User: The target is Peroxisomal protein 2 from Schizosaccharomyces pombe.

Target sequence: MTHNTMLQRFNGLLEPTHLYIVSVVAYSACNRPDKISGIAKEAMEHVGPSIYPKLREALVKSSPLVGFPRTINSLREMTTNIPPPFPDEFARAADADIDTGKRGKIYFEKTYGKVTQRVLRSMQSSSLDLANIALDYAYGKVLSFNEVVSPLETSLMIIAALVPQDVNPQLRGHLKGALNHGATKEQVMSARNIALEISKECGIQFKGDIETL

Starting antibody Fv, numbered sequentially along each chain: VH: EVQLVQSGAEVKKPGSSVKVSCKASGGTFSSYAISWVRQAPGQGLEWMGVIIPIFGTADYAQKFQGRVTITADESTSTAYMELSSLRSEDTAVYYCARDSYWGEDAFDIWGQGTLVTVSS VL: NFMLTQPHSVSESPGKTVTISCTRSSGSIDSNYVQWYQQRPGSAPTTVIYEDNQRPSGVPDRFSGSIDSSSNSASLTISGLKTEDEADYYCQSYDSSNYHVVFGGGTKLTVL

Backbone model:
Amino acid sequence: MTHNTMLQRFNGLLEPTHLYIVSVVAYSACNRPDKISGIAKEAMEHVGPSIYPKLREALVKSSPLVGFPRTINSLREMTTNIPPPFPDEFARAADADIDTGKRGKIYFEKTYGKVTQRVLRSMQSSSLDLANIALDYAYGKVLSFNEVVSPLETSLMIIAALVPQDVNPQLRGHLKGALNHGATKEQVMSARNIALEISKECGIQFKGDIETL
Amino acid sequence: EVQLVQSGAEVKKPGSSVKVSCKASGGTFSSYAISWVRQAPGQGLEWMGVIIPIFGTADYAQKFQGRVTITADESTSTAYMELSSLRSEDTAVYYCARDSYWGEDAFDIWGQGTLVTVSS
Amino acid sequence: NFMLTQPHSVSESPGKTVTISCTRSSGSIDSNYVQWYQQRPGSAPTTVIYEDNQRPSGVPDRFSGSIDSSSNSASLTISGLKTEDEADYYCQSYDSSNYHVVFGGGTKLTVL
Repeated sequence: MTHNTMLQRFNGLLEPTHLYIVSVVAYSACNRPDKISGIAKEAMEHVGPSIYPKLREALVKSSPLVGFPRTINSLREMTTNIPPPFPDEFARAADADIDTGKRGKIYFEKTYGKVTQRVLRSMQSSSLDLANIALDYAYGKVLSFNEVVSPLETSLMIIAALVPQDVNPQLRGHLKGALNHGATKEQVMSARNIALEISKECGIQFKGDIETL
Repeated sequence: EVQLVQSGAEVKKPGSSVKVSCKASGGTFSSYAISWVRQAPGQGLEWMGVIIPIFGTADYAQKFQGRVTITADESTSTAYMELSSLRSEDTAVYYCARDSYWGEDAFDIWGQGTLVTVSS
Repeated sequence: NFMLTQPHSVSESPGKTVTISCTRSSGSIDSNYVQWYQQRPGSAPTTVIYEDNQRPSGVPDRFSGSIDSSSNSASLTISGLKTEDEADYYCQSYDSSNYHVVFGGGTKLTVL
């Protein structure tokens, strides 16, 4: 037997749910939507049909990092090749009743801790609009919604989205931010290493070493 | 493994300028910031400014605004600090130091220092 | 916008414990990480503590850092003092309101 499931390939590095989240997002970030349905099928077989909405939400949550074109293609590949086991719904429907801007700010502050203002001011020095869009849209509307994909799972997803993009400054912040959201050092390093291996498979060329904790 | 190597000592006259270089060996600047810190004889450490080479942006301490220019050349992994209108109180050892742009605000690697003496 | 105040000098005997304080003049010491640097005469500084209480690889565990919110200060503690610990020590933090790095005035540690 020579076939290589994600579980066999990355044996023991992450629990299955985290492995599948990291894997689909890493391949999405590498512009390999063709890999997504195979991983989703494996995930449903090993975890059950309840993982399908998690993988879909992880891909949706990755969109501010990966970009809409790659995310659209990745979601289309998954839904076209695997009938969704449950009806789709507006996961964020209840957000109409809350201040998502405040939720996003709290989430941003937990991610960056004591360096929060330094990070915010760094974005503002380049563009005030971008800093506001990051806080209001990326953190407020997208990343801080945690009812389907938890803060820990979101942090692992972010790492998987960033590694293929060769963006060490942002990656470094999120490696540490994952610890603040409850990930262990082992989980963080495993997510980083899985995404790096997937990136190399996909032919991503890096300018230098990818950050570690 | 990564080292910051600075240019050699300089003796300058008042009113002139000095340009000190700081070259990273064993790595690149691309994900780091480079700060410049000086130390006058018998005195403490004084931050002068920082450059983030990937963005090409520099920030300066207010005391040095208008007299200091910090630049970087990513192709050679070298940062530069130029201080103009030199005075005798600018006599100091000038250090470059590397820092994580997004993370710790900690200077993890320091250059060996460059003595600049300003005398008539 | 704020200052970090350190004692000018401290001294203690080999084998004993010394604590060097670093008091922030305005705003909370908890707002930004505190680093500690050791500088021997004629040498560049080296980091002994970063992010309040973390040690770089190679720094002995007898060096420790702490934060005291009630006194608005950070502390560097060196236990089991050795003569090689005789140096100047600087605390450092970041003023995120003004984009400035702030150093303390430095403390000369003498090991008698």

All structures and binding effects here come from computational prediction, not from experiment.

What does heavy-chain Y101W+W102F with light-chain D30A do?

Expert: It is predicted to be tolerated, without a gain, so the starting design remains the parent. Heavy-chain Trp101 keeps the hydrogen bond to target Ser122 and reaches Pro169. Heavy-chain Phe102 covers target Val119, Pro169 and Gln170, as tryptophan does, and adds Tyr112 and Gly173. Light-chain Ala30 gains a backbone hydrogen bond to target Lys114, while light-chain Tyr33 loses target Val115.

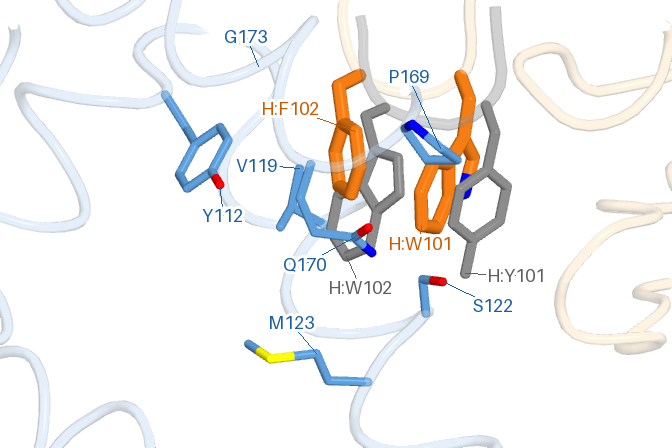
Heavy-chain Y101W+W102F, with old side chains gray, new ones orange, and target residues including Val119, Ser122 and Pro169 blue. The close-ups each come from a single predicted structure, whose polar contacts are dashed; the text goes by what most predictions agree on, which may be fewer bonds.

User: What about heavy-chain W102S?

Expert: Predicted affinity falls sharply. The parent's tryptophan lies against target Val119, Pro169 and Gln170, whereas with serine the antibody cannot be placed reliably. A small polar side chain probably cannot cover this largely nonpolar patch.

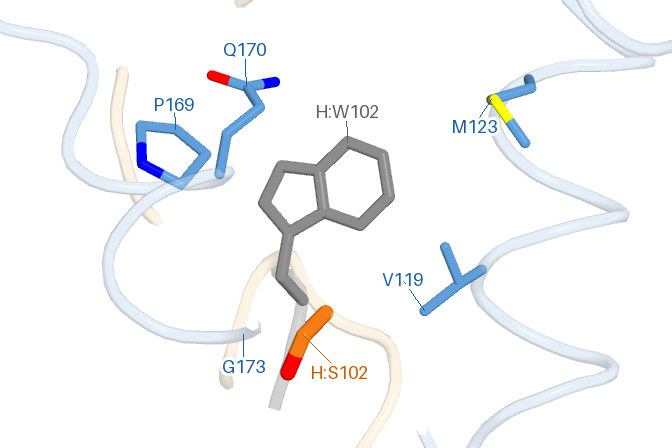
Heavy-chain W102S with target Val119, Pro169 and Gln170.

User: And heavy-chain T28R+D59N+S100L?

Expert: This variant is computed to be strongly unfavorable. Of the original residues, only heavy-chain Ser100 has a steady contact, a hydrogen bond to target Arg172. The new binding arrangement is uncertain, and no single mutation can be blamed.

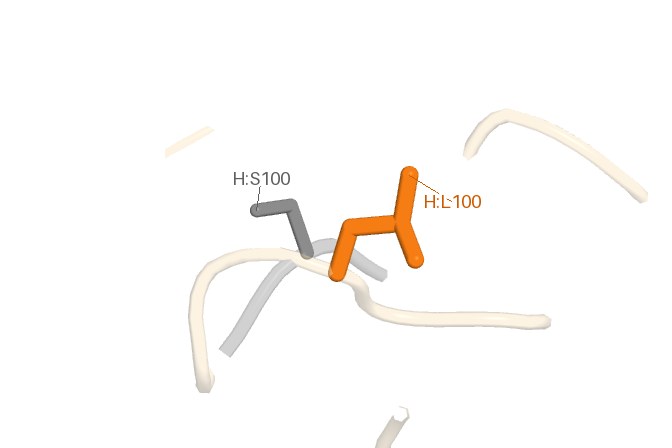
Heavy-chain S100L, with the parent overlaid on the new pose and no target residue near enough to draw.

User: How does heavy-chain D59N+S100Y+Y101L fare?

Expert: It is predicted to destabilize the complex greatly. In the parent, heavy-chain Ser100 and Tyr101 hydrogen-bond to target Arg172 and Ser122, respectively. Disturbing both may be costly, but the variant yields no dependable structure to confirm that.

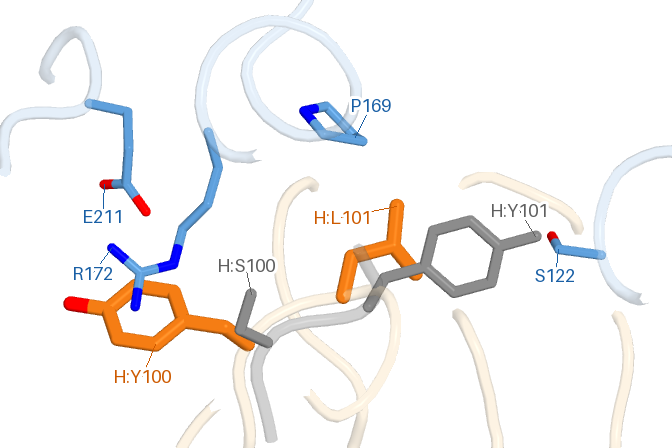
Heavy-chain S100Y+Y101L with target Ser122, Pro169, Arg172 and Glu211.

User: What happens with heavy-chain S31D+W102F?

Expert: Predicted affinity rises, and this variant becomes the parent. Heavy-chain Ser31 touches only target Pro169; aspartate keeps that contact, packs against and hydrogen-bonds to Asn168, and adds a backbone hydrogen bond to Arg172. Heavy-chain Phe102 still covers target Val119 and Pro169, though it gives up Gln170. The new polar contacts may explain the gain, but neither mutation is tested alone.

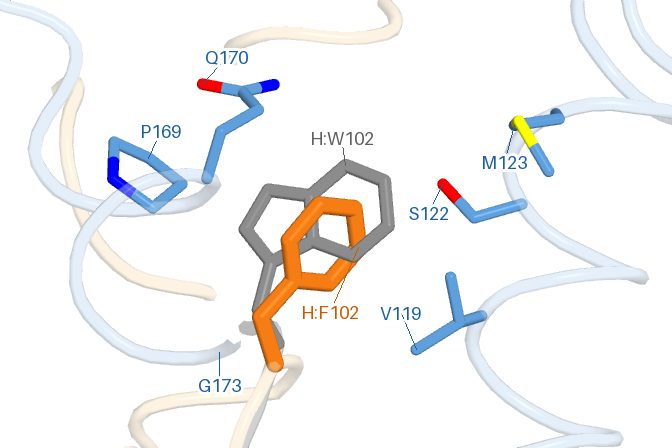
Heavy-chain W102F with target Val119, Pro169 and Gln170.

User: What about heavy-chain D59N+F102W with light-chain Y99H?

Expert: The combination is predicted to be very damaging. In this parent, heavy-chain Asp59 forms a salt bridge with target Arg121, which neutral asparagine only grazes. Heavy-chain Asp31 and Tyr32 also lose their contacts with target Arg172. Light-chain His99 adds a hydrogen bond to target Arg121 and heavy-chain Trp102 reaches target Tyr112 and Gln170, but these additions apparently do not compensate.

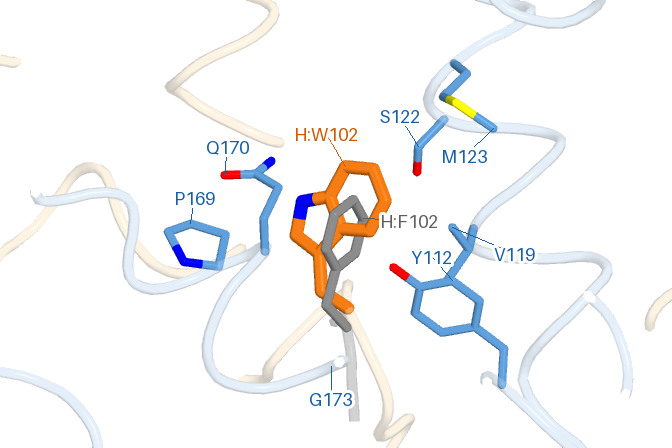
Heavy-chain F102W with target Tyr112, Val119, Pro169 and Gln170.

User: And just heavy-chain D59N with light-chain Y99H?

Expert: Predicted affinity falls steeply, and no trustworthy arrangement emerges. Both original residues engage target Arg121, aspartate by charge and tyrosine by packing. Changing them together plausibly loosens that hold, even with heavy-chain Phe102 intact.

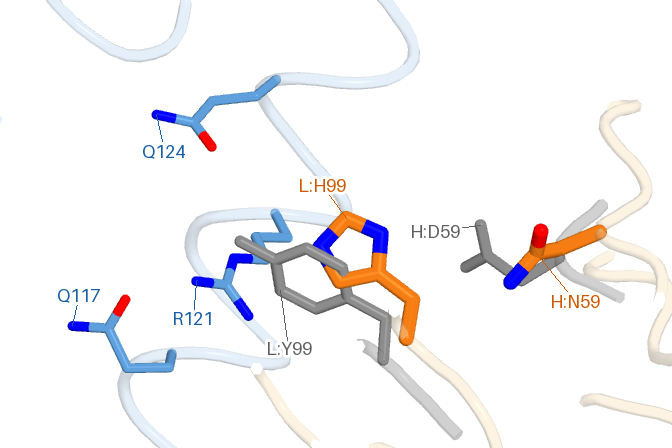
Heavy-chain D59N and light-chain Y99H with target Gln117, Arg121 and Gln124.

User: What does heavy-chain S100L with light-chain Y99H do?

Expert: This pair is computed to be highly unfavorable. In the parent, heavy-chain Ser100 rests against target Arg172, and light-chain Tyr99 against target Arg121. The variant's placement is too uncertain for its contacts to explain the loss.

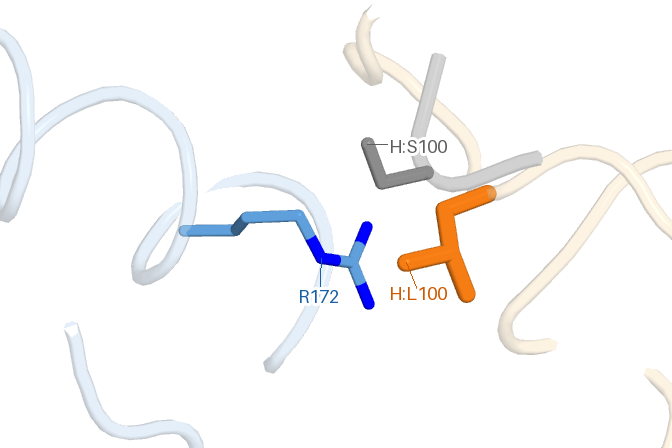
Heavy-chain S100L with target Arg172.

User: How about heavy-chain T28R+Y101W with light-chain S31D+Y99H?

Expert: These mutations are predicted to stabilize the complex, and all carry forward into the new parent. Where threonine has no steady partner, heavy-chain Arg28 forms a salt bridge with target Asp166 and touches Gly208. Heavy-chain Trp101 presses its larger ring against target Ser122 and Pro169, where this parent's tyrosine only skims the surface. Light-chain Asp31 stays marginal to target Lys114, and light-chain His99 retains packing against target Arg121. The heavy-chain contacts are the likelier source of the gain, though their effects are not isolated.

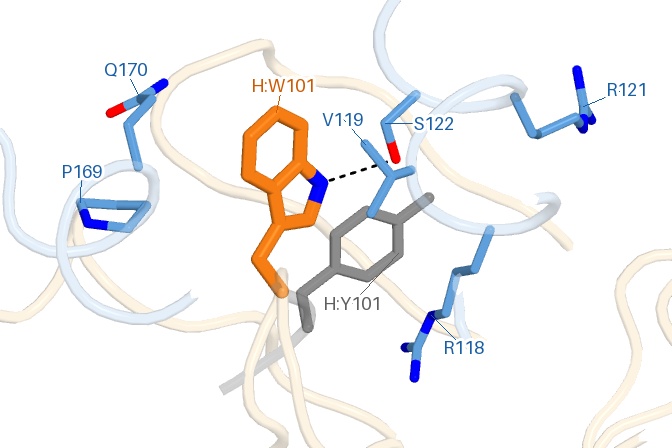
Heavy-chain Y101W with target Arg118, Ser122 and Pro169.

User: What comes of heavy-chain S100L+W101Y+F102W+I109Y?

Expert: Predicted affinity is about unchanged, so the parent stays. Heavy-chain Trp102 gains contacts, including a hydrogen bond to target Tyr112 and packing against Met123, while heavy-chain Tyr101 keeps target Ser122 and Pro169. However, heavy-chain Leu100 only brushes target Arg172, and heavy-chain Tyr32 loses its hydrogen bond to that arginine. Heavy-chain Tyr109 makes no lasting contact. Gains and losses may cancel, and leucine at heavy-chain position 100 can evidently be accommodated in this setting.

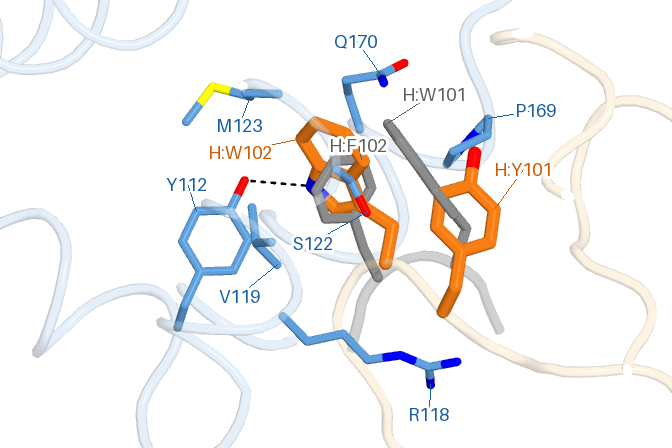
Heavy-chain W101Y+F102W with target Tyr112, Ser122, Met123 and Pro169.

User: And heavy-chain D59N+E104Y with light-chain V101W?

Expert: This variant is predicted to be tolerated but no better, and is not kept. Heavy-chain Tyr104 gives up glutamate's salt bridge to target Lys176, still lies against that lysine, and reaches Val115. Light-chain Trp101 meets target Arg118, which valine does not. Meanwhile, the salt bridges from heavy-chain positions 59 and 105 to target Arg121 and Arg118 disappear, possibly offsetting the new packing.

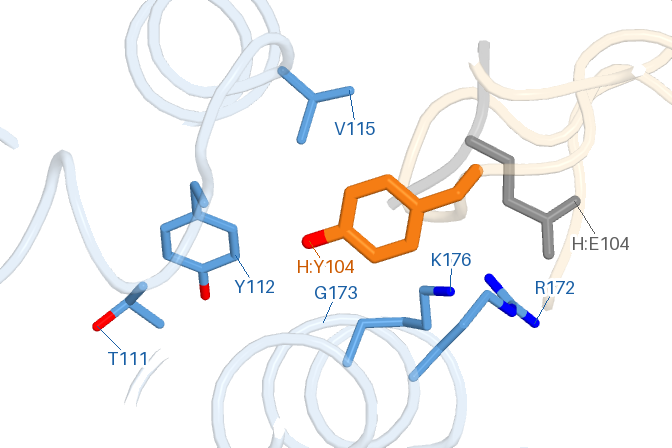
Heavy-chain E104Y with target Val115, Arg172 and Lys176.

User: What about heavy-chain D99E+A106Y?

Expert: Predicted affinity falls. Heavy-chain Glu99 preserves the salt bridge to target Arg118, and heavy-chain position 106 has no steady target contact before or after. Elsewhere, heavy-chain Tyr32 releases target Arg172 and heavy-chain Asp31 loses packing against target Asn168. The bulkier side chains may therefore act indirectly, by shifting the neighboring loop.

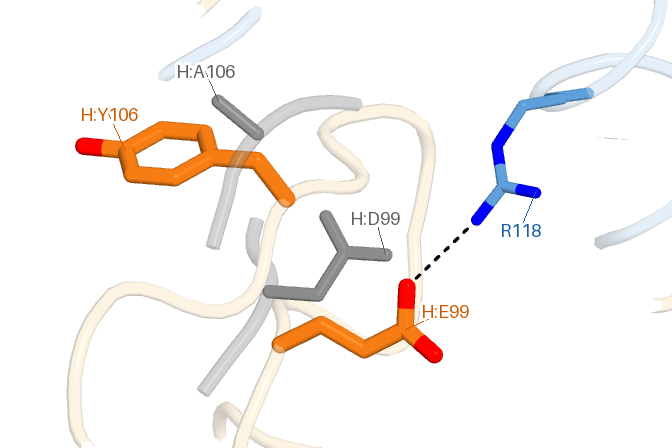
Heavy-chain D99E+A106Y with target Arg118.

User: How does heavy-chain E104Y with light-chain V101W fare?

Expert: It is predicted to be advantageous and becomes the parent. Heavy-chain Tyr104 rests against target Lys176 without the former salt bridge, and light-chain Trp101 adds packing against target Arg118. Aromatic rings can suit the long side chains of lysine and arginine. Heavy-chain Ser100 and Trp101 gain backbone hydrogen bonds to target Arg172 and Arg118, although heavy-chain Asp99 loses its salt bridge to the latter. The same pair brings no gain alongside heavy-chain D59N, suggesting that the aspartate's bridge to target Arg121 matters.

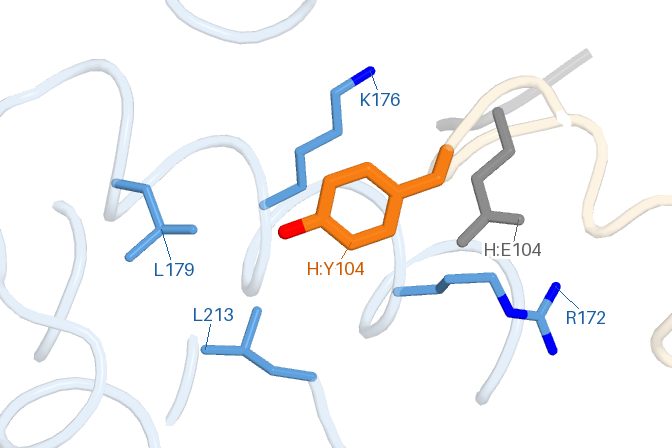
Heavy-chain E104Y with target Arg172, Lys176, Leu179 and Leu213.

User: What does light-chain D30W do?

Expert: It is computed to be roughly neutral, so the parent stands. Tryptophan keeps the backbone hydrogen bond to target Lys114 and adds packing there. Other contacts shift both ways: heavy-chain Asp99 regains its bridge to target Arg118, while heavy-chain Arg28 and Asp31 lose hydrogen bonds to target Gly208 and Arg172.

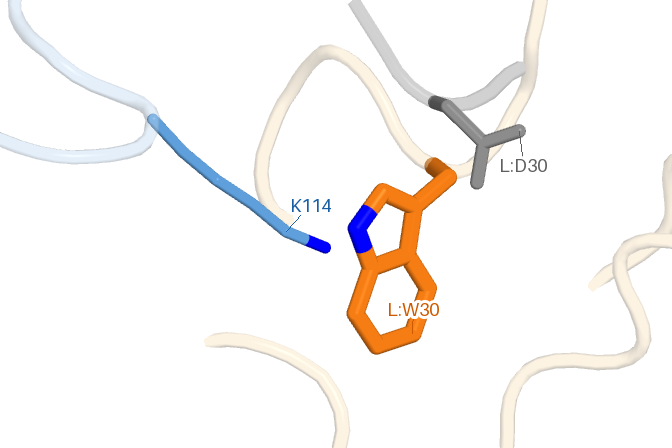
Light-chain D30W with target Lys114.

User: And heavy-chain D59N+W101Y+F102W?

Expert: This variant is predicted to destabilize the complex. Heavy-chain Asn59 loses the salt bridge to target Arg121, and heavy-chain Tyr101 lacks tryptophan's hydrogen bond to target Ser122 and packing against Arg118. Heavy-chain Arg28 and Asp31 also shed hydrogen bonds. Heavy-chain Trp102 adds target Tyr112, Gln170 and a hydrogen bond to the Pro169 backbone, seemingly too little in return.

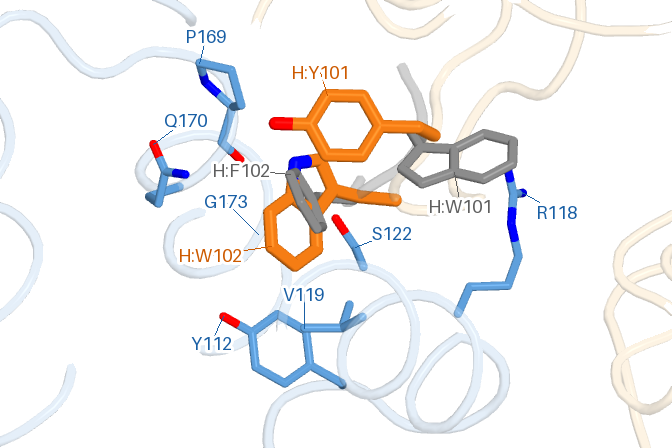
Heavy-chain W101Y+F102W with target Tyr112, Arg118, Ser122 and Pro169.

User: Which design is best overall, and what does this target want from a binder?

Expert: The best carries heavy-chain T28R+S31D+Y101W+W102F+E104Y and light-chain S31D+Y99H+V101W. Its predicted affinity is far above the starting design's, and its interface is modelled with confidence.

Its sequence: VH: EVQLVQSGAEVKKPGSSVKVSCKASGGRFSDYAISWVRQAPGQGLEWMGVIIPIFGTADYAQKFQGRVTITADESTSTAYMELSSLRSEDTAVYYCARDSWFGYDAFDIWGQGTLVTVSS VL: NFMLTQPHSVSESPGKTVTISCTRSSGSIDDNYVQWYQQRPGSAPTTVIYEDNQRPSGVPDRFSGSIDSSSNSASLTISGLKTEDEADYYCQSYDSSNHHWVFGGGTKLTVL

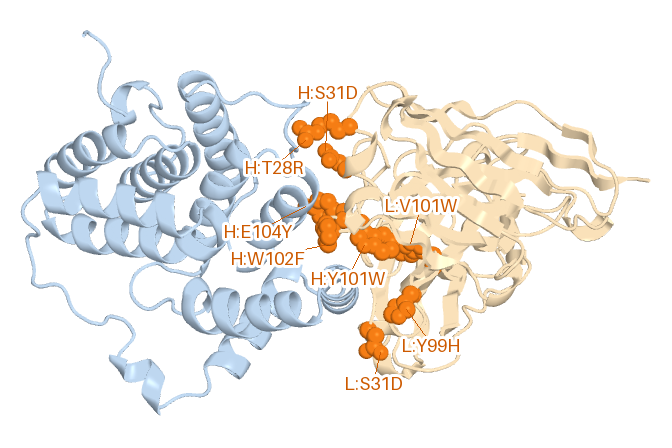
The whole final complex, with the target pale blue, the antibody pale orange, and side chains that differ from the start as orange spheres.

The predictions favor an aromatic center surrounded by charged and polar partners. Heavy-chain positions 101 and 102 suit rings over target Val119, Ser122 and Pro169. Tryptophan followed by phenylalanine appears in the best design, and variants restoring tryptophan at 102 add contacts without a predicted gain.

Around that center, the target's basic residues take both acids and rings. Target Arg121 pairs with heavy-chain Asp59 and light-chain His99, Arg118 with heavy-chain Asp105 and light-chain Trp101, Lys176 with light-chain Glu51 and heavy-chain Tyr104, and Lys114 with light-chain Asp52 and Tyr33. The favored combinations also place heavy-chain Arg28 against target Asp166, and heavy-chain Asp31 and Tyr32 within hydrogen-bonding reach of target Asn168 and Arg172.

The predictions argue against serine at heavy-chain position 102, neutralizing heavy-chain Asp59, and enlarging heavy-chain positions 99 and 106 together. Serine is the safer choice at heavy-chain position 100, since bulkier replacements appear in strongly unfavorable variants and are tolerated in only one combination.